# Editing a nanobody against a bacterial histone acetyltransferase

The target is a histone acetyltransferase from Pseudomonadota: MSFDIRQDDLSSGQTRALLALHLDGMHANSPPGHVSALDLSGLQTPDVTVWSAWHDTRIAAIGALKMLPDGTAEIKSMRTHPLFLRQGASAAILERIIAEARRRGMQRLSLETGSGPAFEPALALYRRYGFTSGSAFSGYEKSEFNQFLHRDLTAPQASGSV

The starting binder is a 121-residue nanobody: QVQLQESGGGLVQAGGSLRLSCAASRSISSIARMNWYRQPPGMQRELVATIFQDGLLMYADSVKGRFTISRDRARNTVYLQMNSLKPEDTGVYYCNAVVLDEETGYNVQYWGQGTQVTVSS

Predicted complex (target, then binder):
Amino acid sequence: MSFDIRQDDLSSGQTRALLALHLDGMHANSPPGHVSALDLSGLQTPDVTVWSAWHDTRIAAIGALKMLPDGTAEIKSMRTHPLFLRQGASAAILERIIAEARRRGMQRLSLETGSGPAFEPALALYRRYGFTSGSAFSGYEKSEFNQFLHRDLTAPQASGSV
Amino acid sequence: QVQLQESGGGLVQAGGSLRLSCAASRSISSIARMNWYRQPPGMQRELVATIFQDGLLMYADSVKGRFTISRDRARNTVYLQMNSLKPEDTGVYYCNAVVLDEETGYNVQYWGQGTQVTVSS
């Protein structure tokens, strides 16, 4: 199945409904106080770019890139619509996010996610795209619940790695 | 390859202002982003401000509202206007350019030699 990947301004009812589903899922599968997902207003800032994947007129997935003040970036708000699970929609969004982070000259792409069965499909996706476990970033504190994954976007031998 | 040359550093009293310049050896329109870093005495280099190819700006929290990054594409020059300077802004300021290597897909960084900024109390 092919998807039309669009930069999304969050004005569509379908995009907003999928964001609400994402927030509900994070709260349902995370201990109290362990949800760091962005709400609508948090996604509507200049440092955040949102994409949506569409099959015909139906939204299939969302995902976001948040630029950080240290020259790195964070993946946020990755969610696949239940009717489009396992059809490549989130992979297509992730590929677009990685390409854009590289185009923008970001040094690293990072994410914070949870533990447990609800998070395993996303972890498998990230690992397939070269993300590996690492330290906390961007003021996150390591807990028994959360995990941090990273992908370097600079060459291992780049002169600017200091 | 990109060569970068900083200028405009110096000694200034707290509360004063300086404007740094960074001249690039090639068109800054083709550079993914241009940055100012600083290295305070005895500390590691830290990112201060960024201007992206599309004109989006980002700043470290410690300088927001005081510093402004800008560019002049005709002169291939990036500027850092530093207002309301504090002694903790003292350090060597480096210009940095990040270029996407299309053949490898990796970002490559280029650095200037740095310019000293000293803010006296």
């Amino acid at each position: 199945m092919s998807f039309d990947i669009r930069q999304d301004d969050l004005s569509s009812g379908q995009t907003r409904a999928l964001l609400a589903l994402h927030l509900d899922g994070m709260h349902a599968n995370s201990p109290p106080g362990h949800v760091s997902a962005l709400d609508l207003s948090g996604l509507q800032t200049p440092d955040v770019t949102v994409w949506s994947a569409w099959h015909d007129t139906r939204i299939a997935a969302i995902g976001a890139l948040k630029m950080l003040p240290d020259g790195t970036a964070e993946i946020k708000s990755m969610r696949t619509h239940p009717l489009f699970l396992r059809q490549g929609a989130s992979a297509a969004i992730l590929e677009r996010i990685i390409a854009e982070a590289r185009r923008r000259g970001m040094q690293r792409l990072s994410l914070e996610t949870g533990s447990g069965p609800a998070f395993e499909p996303a972890l498998a996706l990230y690992r397939r795209y070269g993300f590996t476990s690492g330290s906390a970033f961007s003021g996150y504190e390591k807990s028994e619940f959360n995990q941090f994954l990273h992908r370097d976007l600079t060459a291992p031998q780049a002169s600017g790695s200091v | 390859q990109v060569q970068l040359q900083e200028s405009g550093g110096g000694l200034v009293q707290a509360g004063g202002s300086l404007r740094l310049s960074c001249a690039a050896s090639r068109s800054i329109s083709s550079i993914a982003r241009m940055n100012w870093y600083r290295q305070p005495p005895g500390m590691q280099r830290e990112l201060v401000a960024t201007i992206f190819q599309d004109g989006l700006l980002m700043y470290a929290d410690s300088v927001k509202g005081r510093f402004t990054i800008s560019r002049d594409r005709a002169r291939n020059t990036v500027y850092l206007q530093m207002n309301s300077l504090k002694p903790e802004d003292t350090g060597v300021y480096y210009c940095n350019a990040v270029v996407l290597d299309e053949e490898t897909g990796y970002n490559v960084q280029y650095w200037g030699q740095g310019t000293q900024v000293t803010v006296s109390s």

The site spans a target helix end (R102 to R104), the following loop (G105 to Q107), a patch from M67 to G71, and a loop from L153 to P156. Numbering is sequential along each chain, with no antibody scheme.

All structures and binding outcomes here are computed, not measured. Each candidate edits the best design so far, called the template.

## Q109N

Binder Q109, in CDR3, only grazes target Q107, S159 and G160. Carrying Q109N, the binder forms a far stronger predicted interaction than the starting design.

N109 hydrogen-bonds to target Q107, while binder Y37 loses its own bond to that residue. The shorter side chain probably positions its amide better. Q109N enters the template.

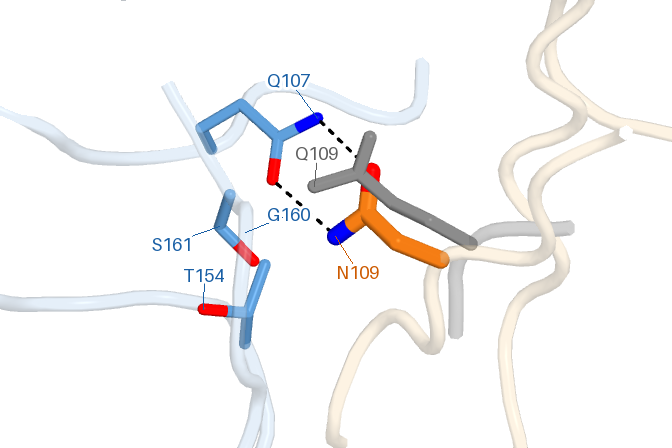
Q109N beside target Q107 and T154, with the old side chain gray, the new one orange and target residues blue. In every panel, a dashed line is a polar contact in that particular model; the discussion ignores those that don't recur across predictions.

## V98H

Binder V98, in CDR3, rests against target G105. In silico, the V98H variant's affinity declines sharply relative to the template.

No reliable pose emerges. A histidine ring may fit poorly so near the target backbone. V98 stays.

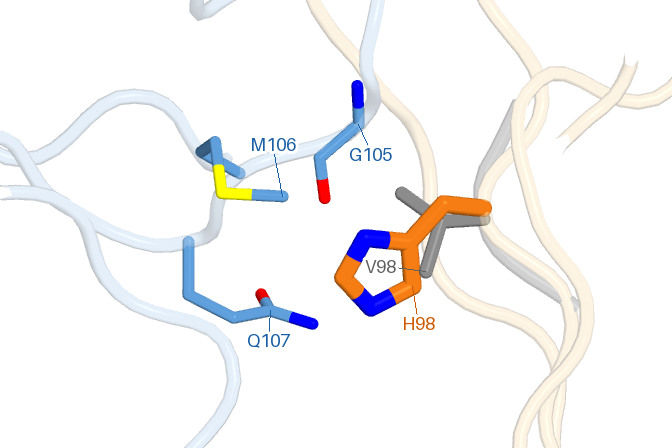
V98H laid onto the template's pose, near target G105, M106 and Q107.

## N107V

Binder N107, in CDR3, hydrogen-bonds to the backbone of target R102 and M106, touches G105, and pairs backbone to backbone with L153 and A155. N107V likely favors complex formation.

V107 keeps only the L153 bond but nestles against target R102, G105, L153 and T154, and binder L100 now reaches R102. Compact nonpolar packing seems worth more here than the lost bonds. The edit is kept.

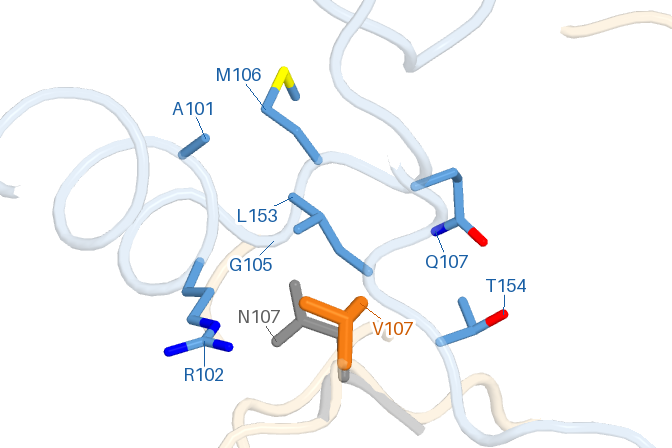
N107V among target R102, G105, L153 and T154.

## D54T, V98S and E103R

Binder D54 (CDR2) and E103 (CDR3) have no lasting target contact, while V98 touches target G105. In this triple mutant, predicted binding is enhanced.

S98 retains that contact and hydrogen-bonds to target Q107, while binder T54 and R103 stay unengaged. Binder M58 gains target P69 and L100 gains target R103, whereas binder R33 loses G71 and M106, and F52 loses R104. Serine's small hydroxyl is a plausible contributor, though its effect is not isolated. All three edits carry forward.

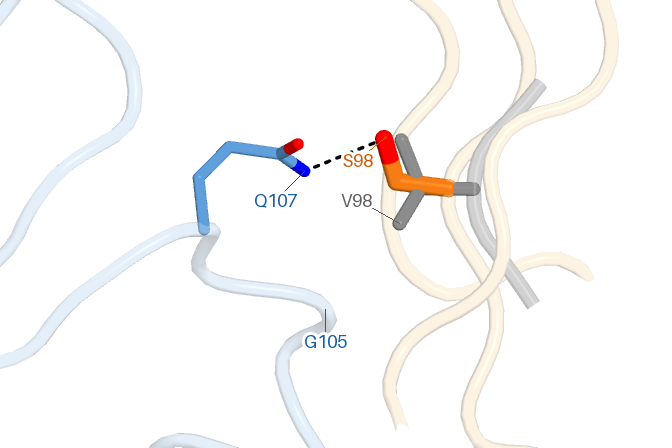
V98S beside target G105 and Q107.

## R33Y, M58W and G105W

Binder R33, in CDR1, lies against target R104 and G105, bonding to the latter's backbone. Binder M58, in CDR2, covers target M67, L68 and P69, and the binder's G105 backbone bonds to target R102. The bottom line on this trio: much poorer predicted binding.

The complex has no dependable pose. Three new aromatic side chains may crowd the interface, but none can be blamed individually. The template stands.

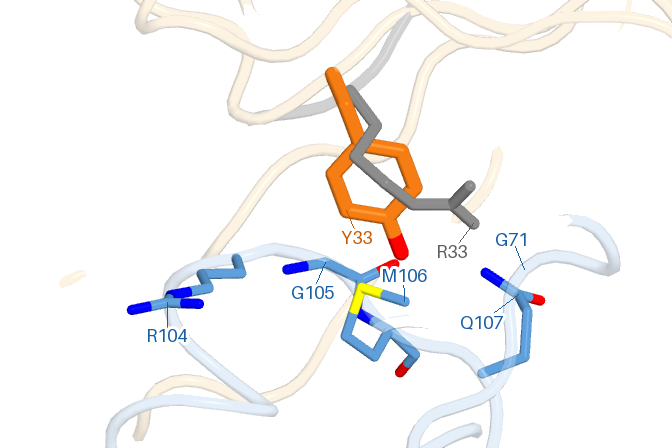
R33Y laid onto the template's pose, near target R104, G105 and M106.

## F52E

Binder F52, in CDR2, sits against target M67 and M106. Should F52E be adopted, the target is expected to be held more weakly.

E52 touches only M67. Binder R33 picks up target M106 but loses its bond to target G105. A charged carboxylate is probably a poor partner for two greasy methionines, and F52 stays.

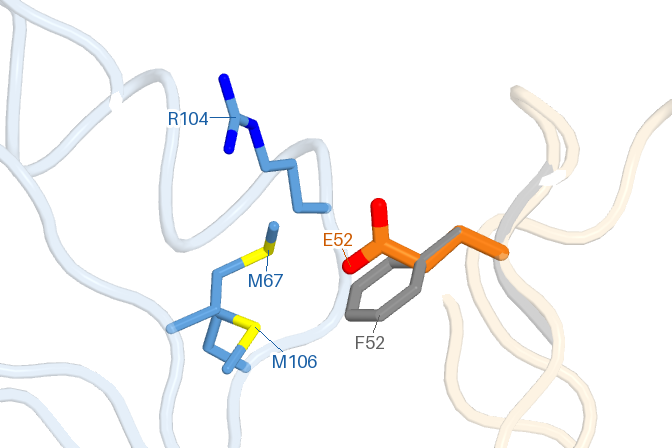
F52E beside target M67, R104 and M106.

## Y59F

Binder Y59, in CDR2, just brushes target P69. Carrying Y59F, the binder forms a modelled interaction that matches the template's.

F59 is equally peripheral, suggesting that the hydroxyl contributes little. The edit is not kept.

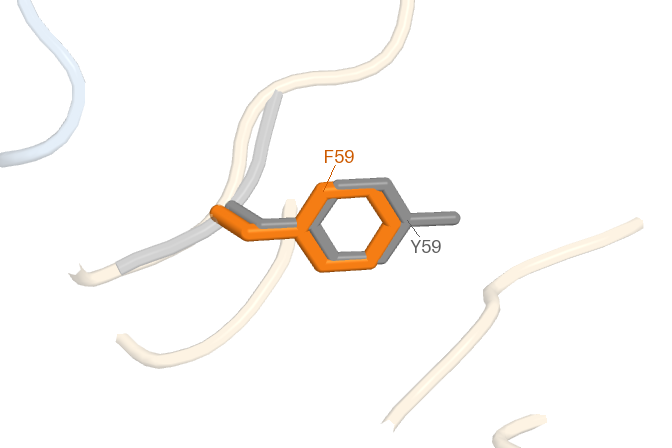
Y59F, with no target residue close enough to draw.

## F52N, L100Y and V107G

Binder F52 meets the two target methionines, L100 in CDR3 touches target R102 and R103, and V107 sits between the helix end and the L153 loop. In silico, this variant's affinity falls far below the template's.

No convincing pose remains. Stripping nonpolar surface from positions 52 and 107 could explain it, although the larger Y100 may also contribute. All three are dropped.

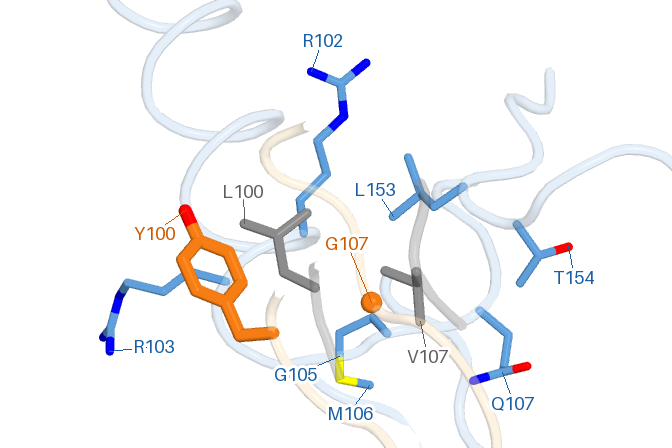
V107G and L100Y laid onto the template's pose, near target R102, R103 and L153.

## N109T

Binder N109 hydrogen-bonds to target Q107. N109T likely disfavors complex formation.

T109 scarcely reaches Q107, and binder S98 loses its bond there too. Threonine may be too short to support this small polar network. N109 stays.

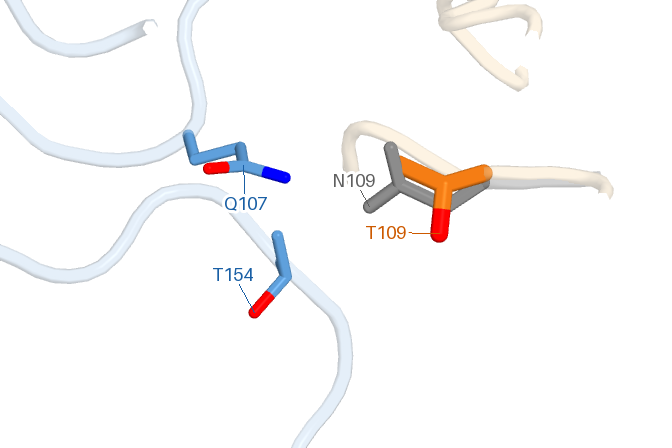
N109T beside target Q107 and T154.

## F52Y, L56I and G105Q

Binder F52 contacts target M67 and M106, nearby L56 skims target P46 and M67, and binder G105 bonds through its backbone to target R102. In this mutant, predicted binding is preserved.

Y52 keeps both methionines, I56 settles against M67, and binder R33 gains target G71. Q105 retains the backbone bond, which needs no particular side chain. The main interactions seem intact, and the template is unchanged.

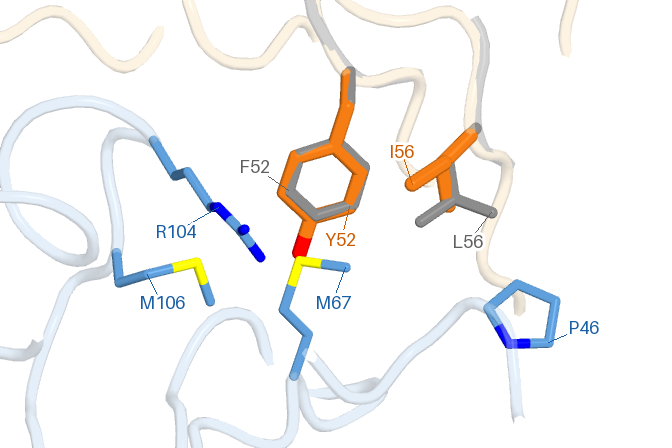
F52Y and L56I beside target P46, M67 and M106.

## V107W

Binder V107 fits against target R102, G105, L153 and T154. The bottom line on V107W: far poorer computed binding.

The binder cannot be placed with confidence. Tryptophan is probably too large for a space that accepts valine or asparagine. V107 stays.

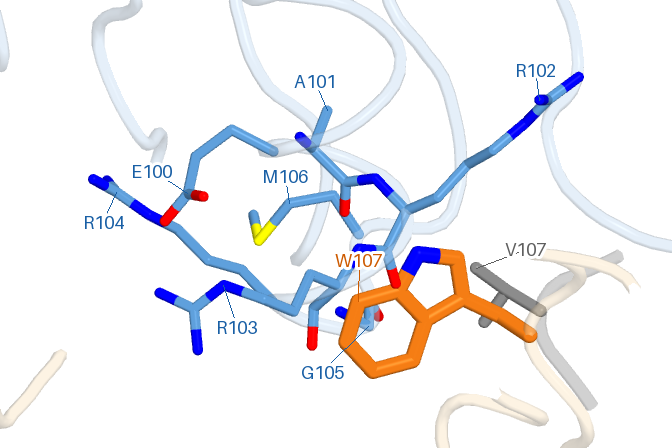
V107W laid onto the template's pose, near target R102, R104 and G105.

## I28L, Q53R and T54D

Binder I28 (CDR1), Q53 and T54 (both CDR2) make no persistent target contacts. Should these edits be adopted, the target is predicted to be held about equally tightly.

L28 and D54 remain unengaged. R53 comes near the likewise positive target R103, with no evident net cost. None is carried forward.

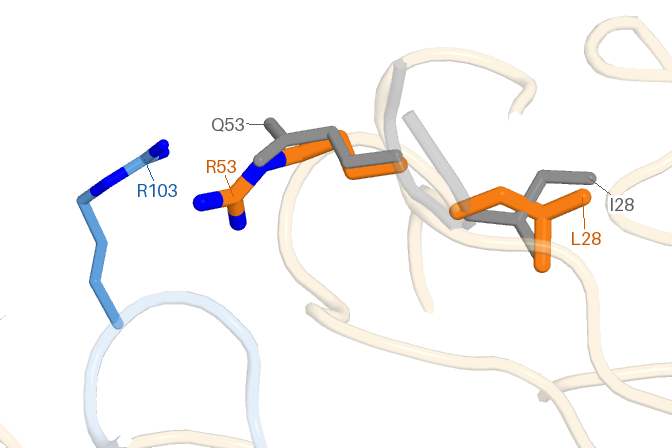
Q53R and I28L, with target R103.

## R33D, F52Q and M58F

Binder R33 contacts target R104 and G105, while F52 and M58 together cover target M67 to P69 and M106. Carrying these edits, the binder forms a far weaker predicted interaction than the template.

There is no trustworthy pose to inspect. Losing arginine's backbone bond and making position 52 polar are both plausible costs, inseparable here from M58F. The template stands.

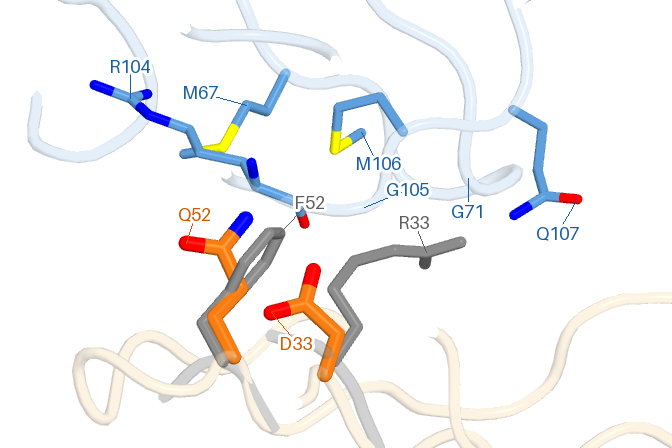
R33D and F52Q laid onto the template's pose, near target M67, G105 and M106.

## F52M

The ring of binder F52 leans on target M67 and M106. In silico, the F52M variant's affinity is on par with the template's.

M52 holds both contacts and adds target R104, while binder M58 loses target P69. A flexible nonpolar chain can apparently replace the ring. With no gain, F52 stays.

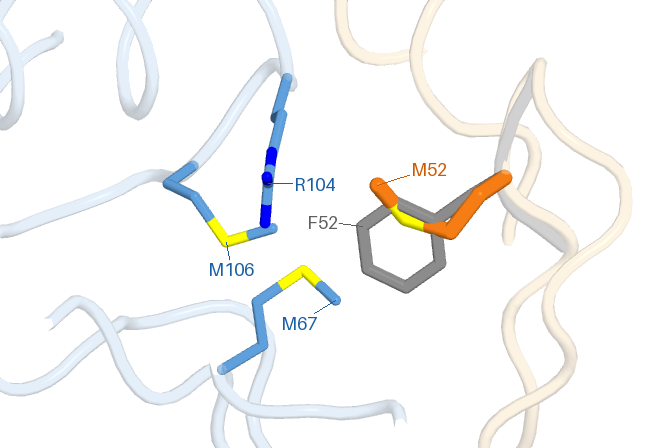
F52M beside target M67, R104 and M106.

## F52L, S98R and N109E

Binder F52 touches the methionine pair, S98 touches target G105, and both S98 and N109 bond to target Q107. Together, these edits likely disfavor complex formation strongly.

R98 bonds to target Q107 and the backbone of G71 and G105, but E109 only grazes Q107 and Q157, and L52 trades M106 for R104. Binder R33 loses its backbone bond, and M58 loses target L68 and P69. The new bonds apparently fail to offset these losses, and the edits are discarded.

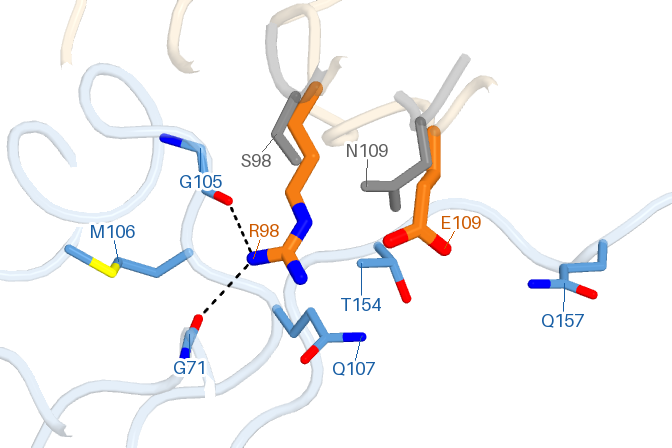
S98R and N109E among target G71, G105, Q107 and Q157.

## V107F

Binder V107 lies between target R102, G105 and T154 and pairs its backbone with L153. In the V107F mutant, predicted binding is greatly diminished.

No clear pose forms. As with tryptophan, excess bulk is the likely problem. V107 stays.

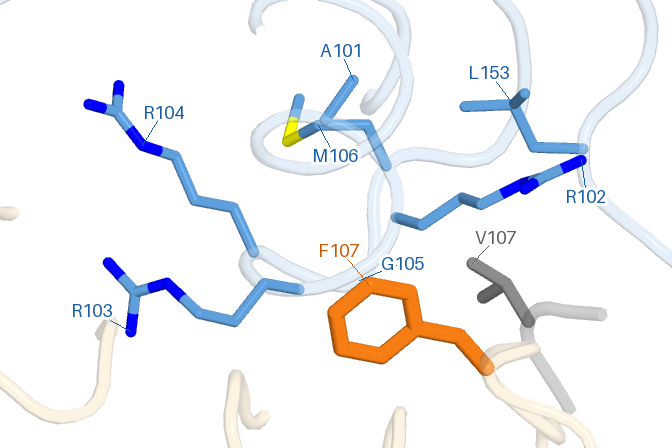
V107F laid onto the template's pose, near target R102, G105 and L153.

## The final design

The best design is the fourth candidate, carrying D54T, V98S, E103R, N107V and Q109N. It has a confidently modelled interface and is predicted to bind far better than the start.

Its sequence is: QVQLQESGGGLVQAGGSLRLSCAASRSISSIARMNWYRQPPGMQRELVATIFQTGLLMYADSVKGRFTISRDRARNTVYLQMNSLKPEDTGVYYCNASVLDERTGYVVNYWGQGTQVTVSS

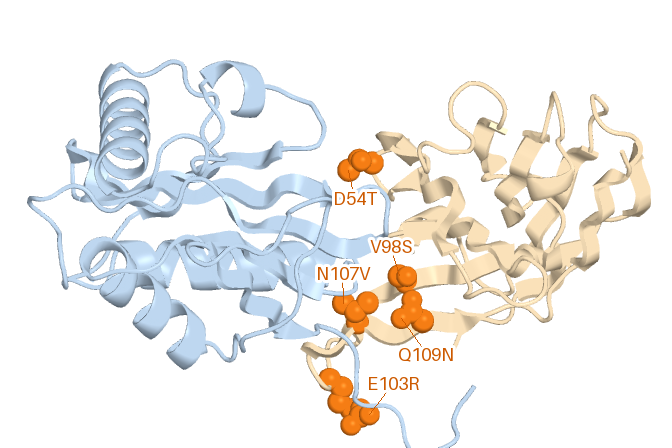
The final complex, with the target pale blue, the binder pale orange and side chains that differ from the start as orange spheres.

## What this target wants

The predictions favor a close-fitting CDR3. Binder position 107 does best with compact, nonpolar valine, its backbone paired with target L153. Asparagine at 109 bonds to target Q107, as does a small serine at 98, though serine's benefit appears only alongside other edits.

Around that core, the favored designs cover target M67 and M106 with a largely nonpolar residue at binder 52, where phenylalanine, methionine and apparently tyrosine all serve. They also retain binder R33 against the target G105 backbone, M58 on the M67 patch, L100 on the helix end and Y106 along T154 to P156, although none of these is tested alone.

The predictions argue against large rings at binder 107, histidine at 98, glutamate at 52 and threonine at 109. They also suggest that extra hydrogen bonds are a poor bargain when neighboring contacts are lost along the way.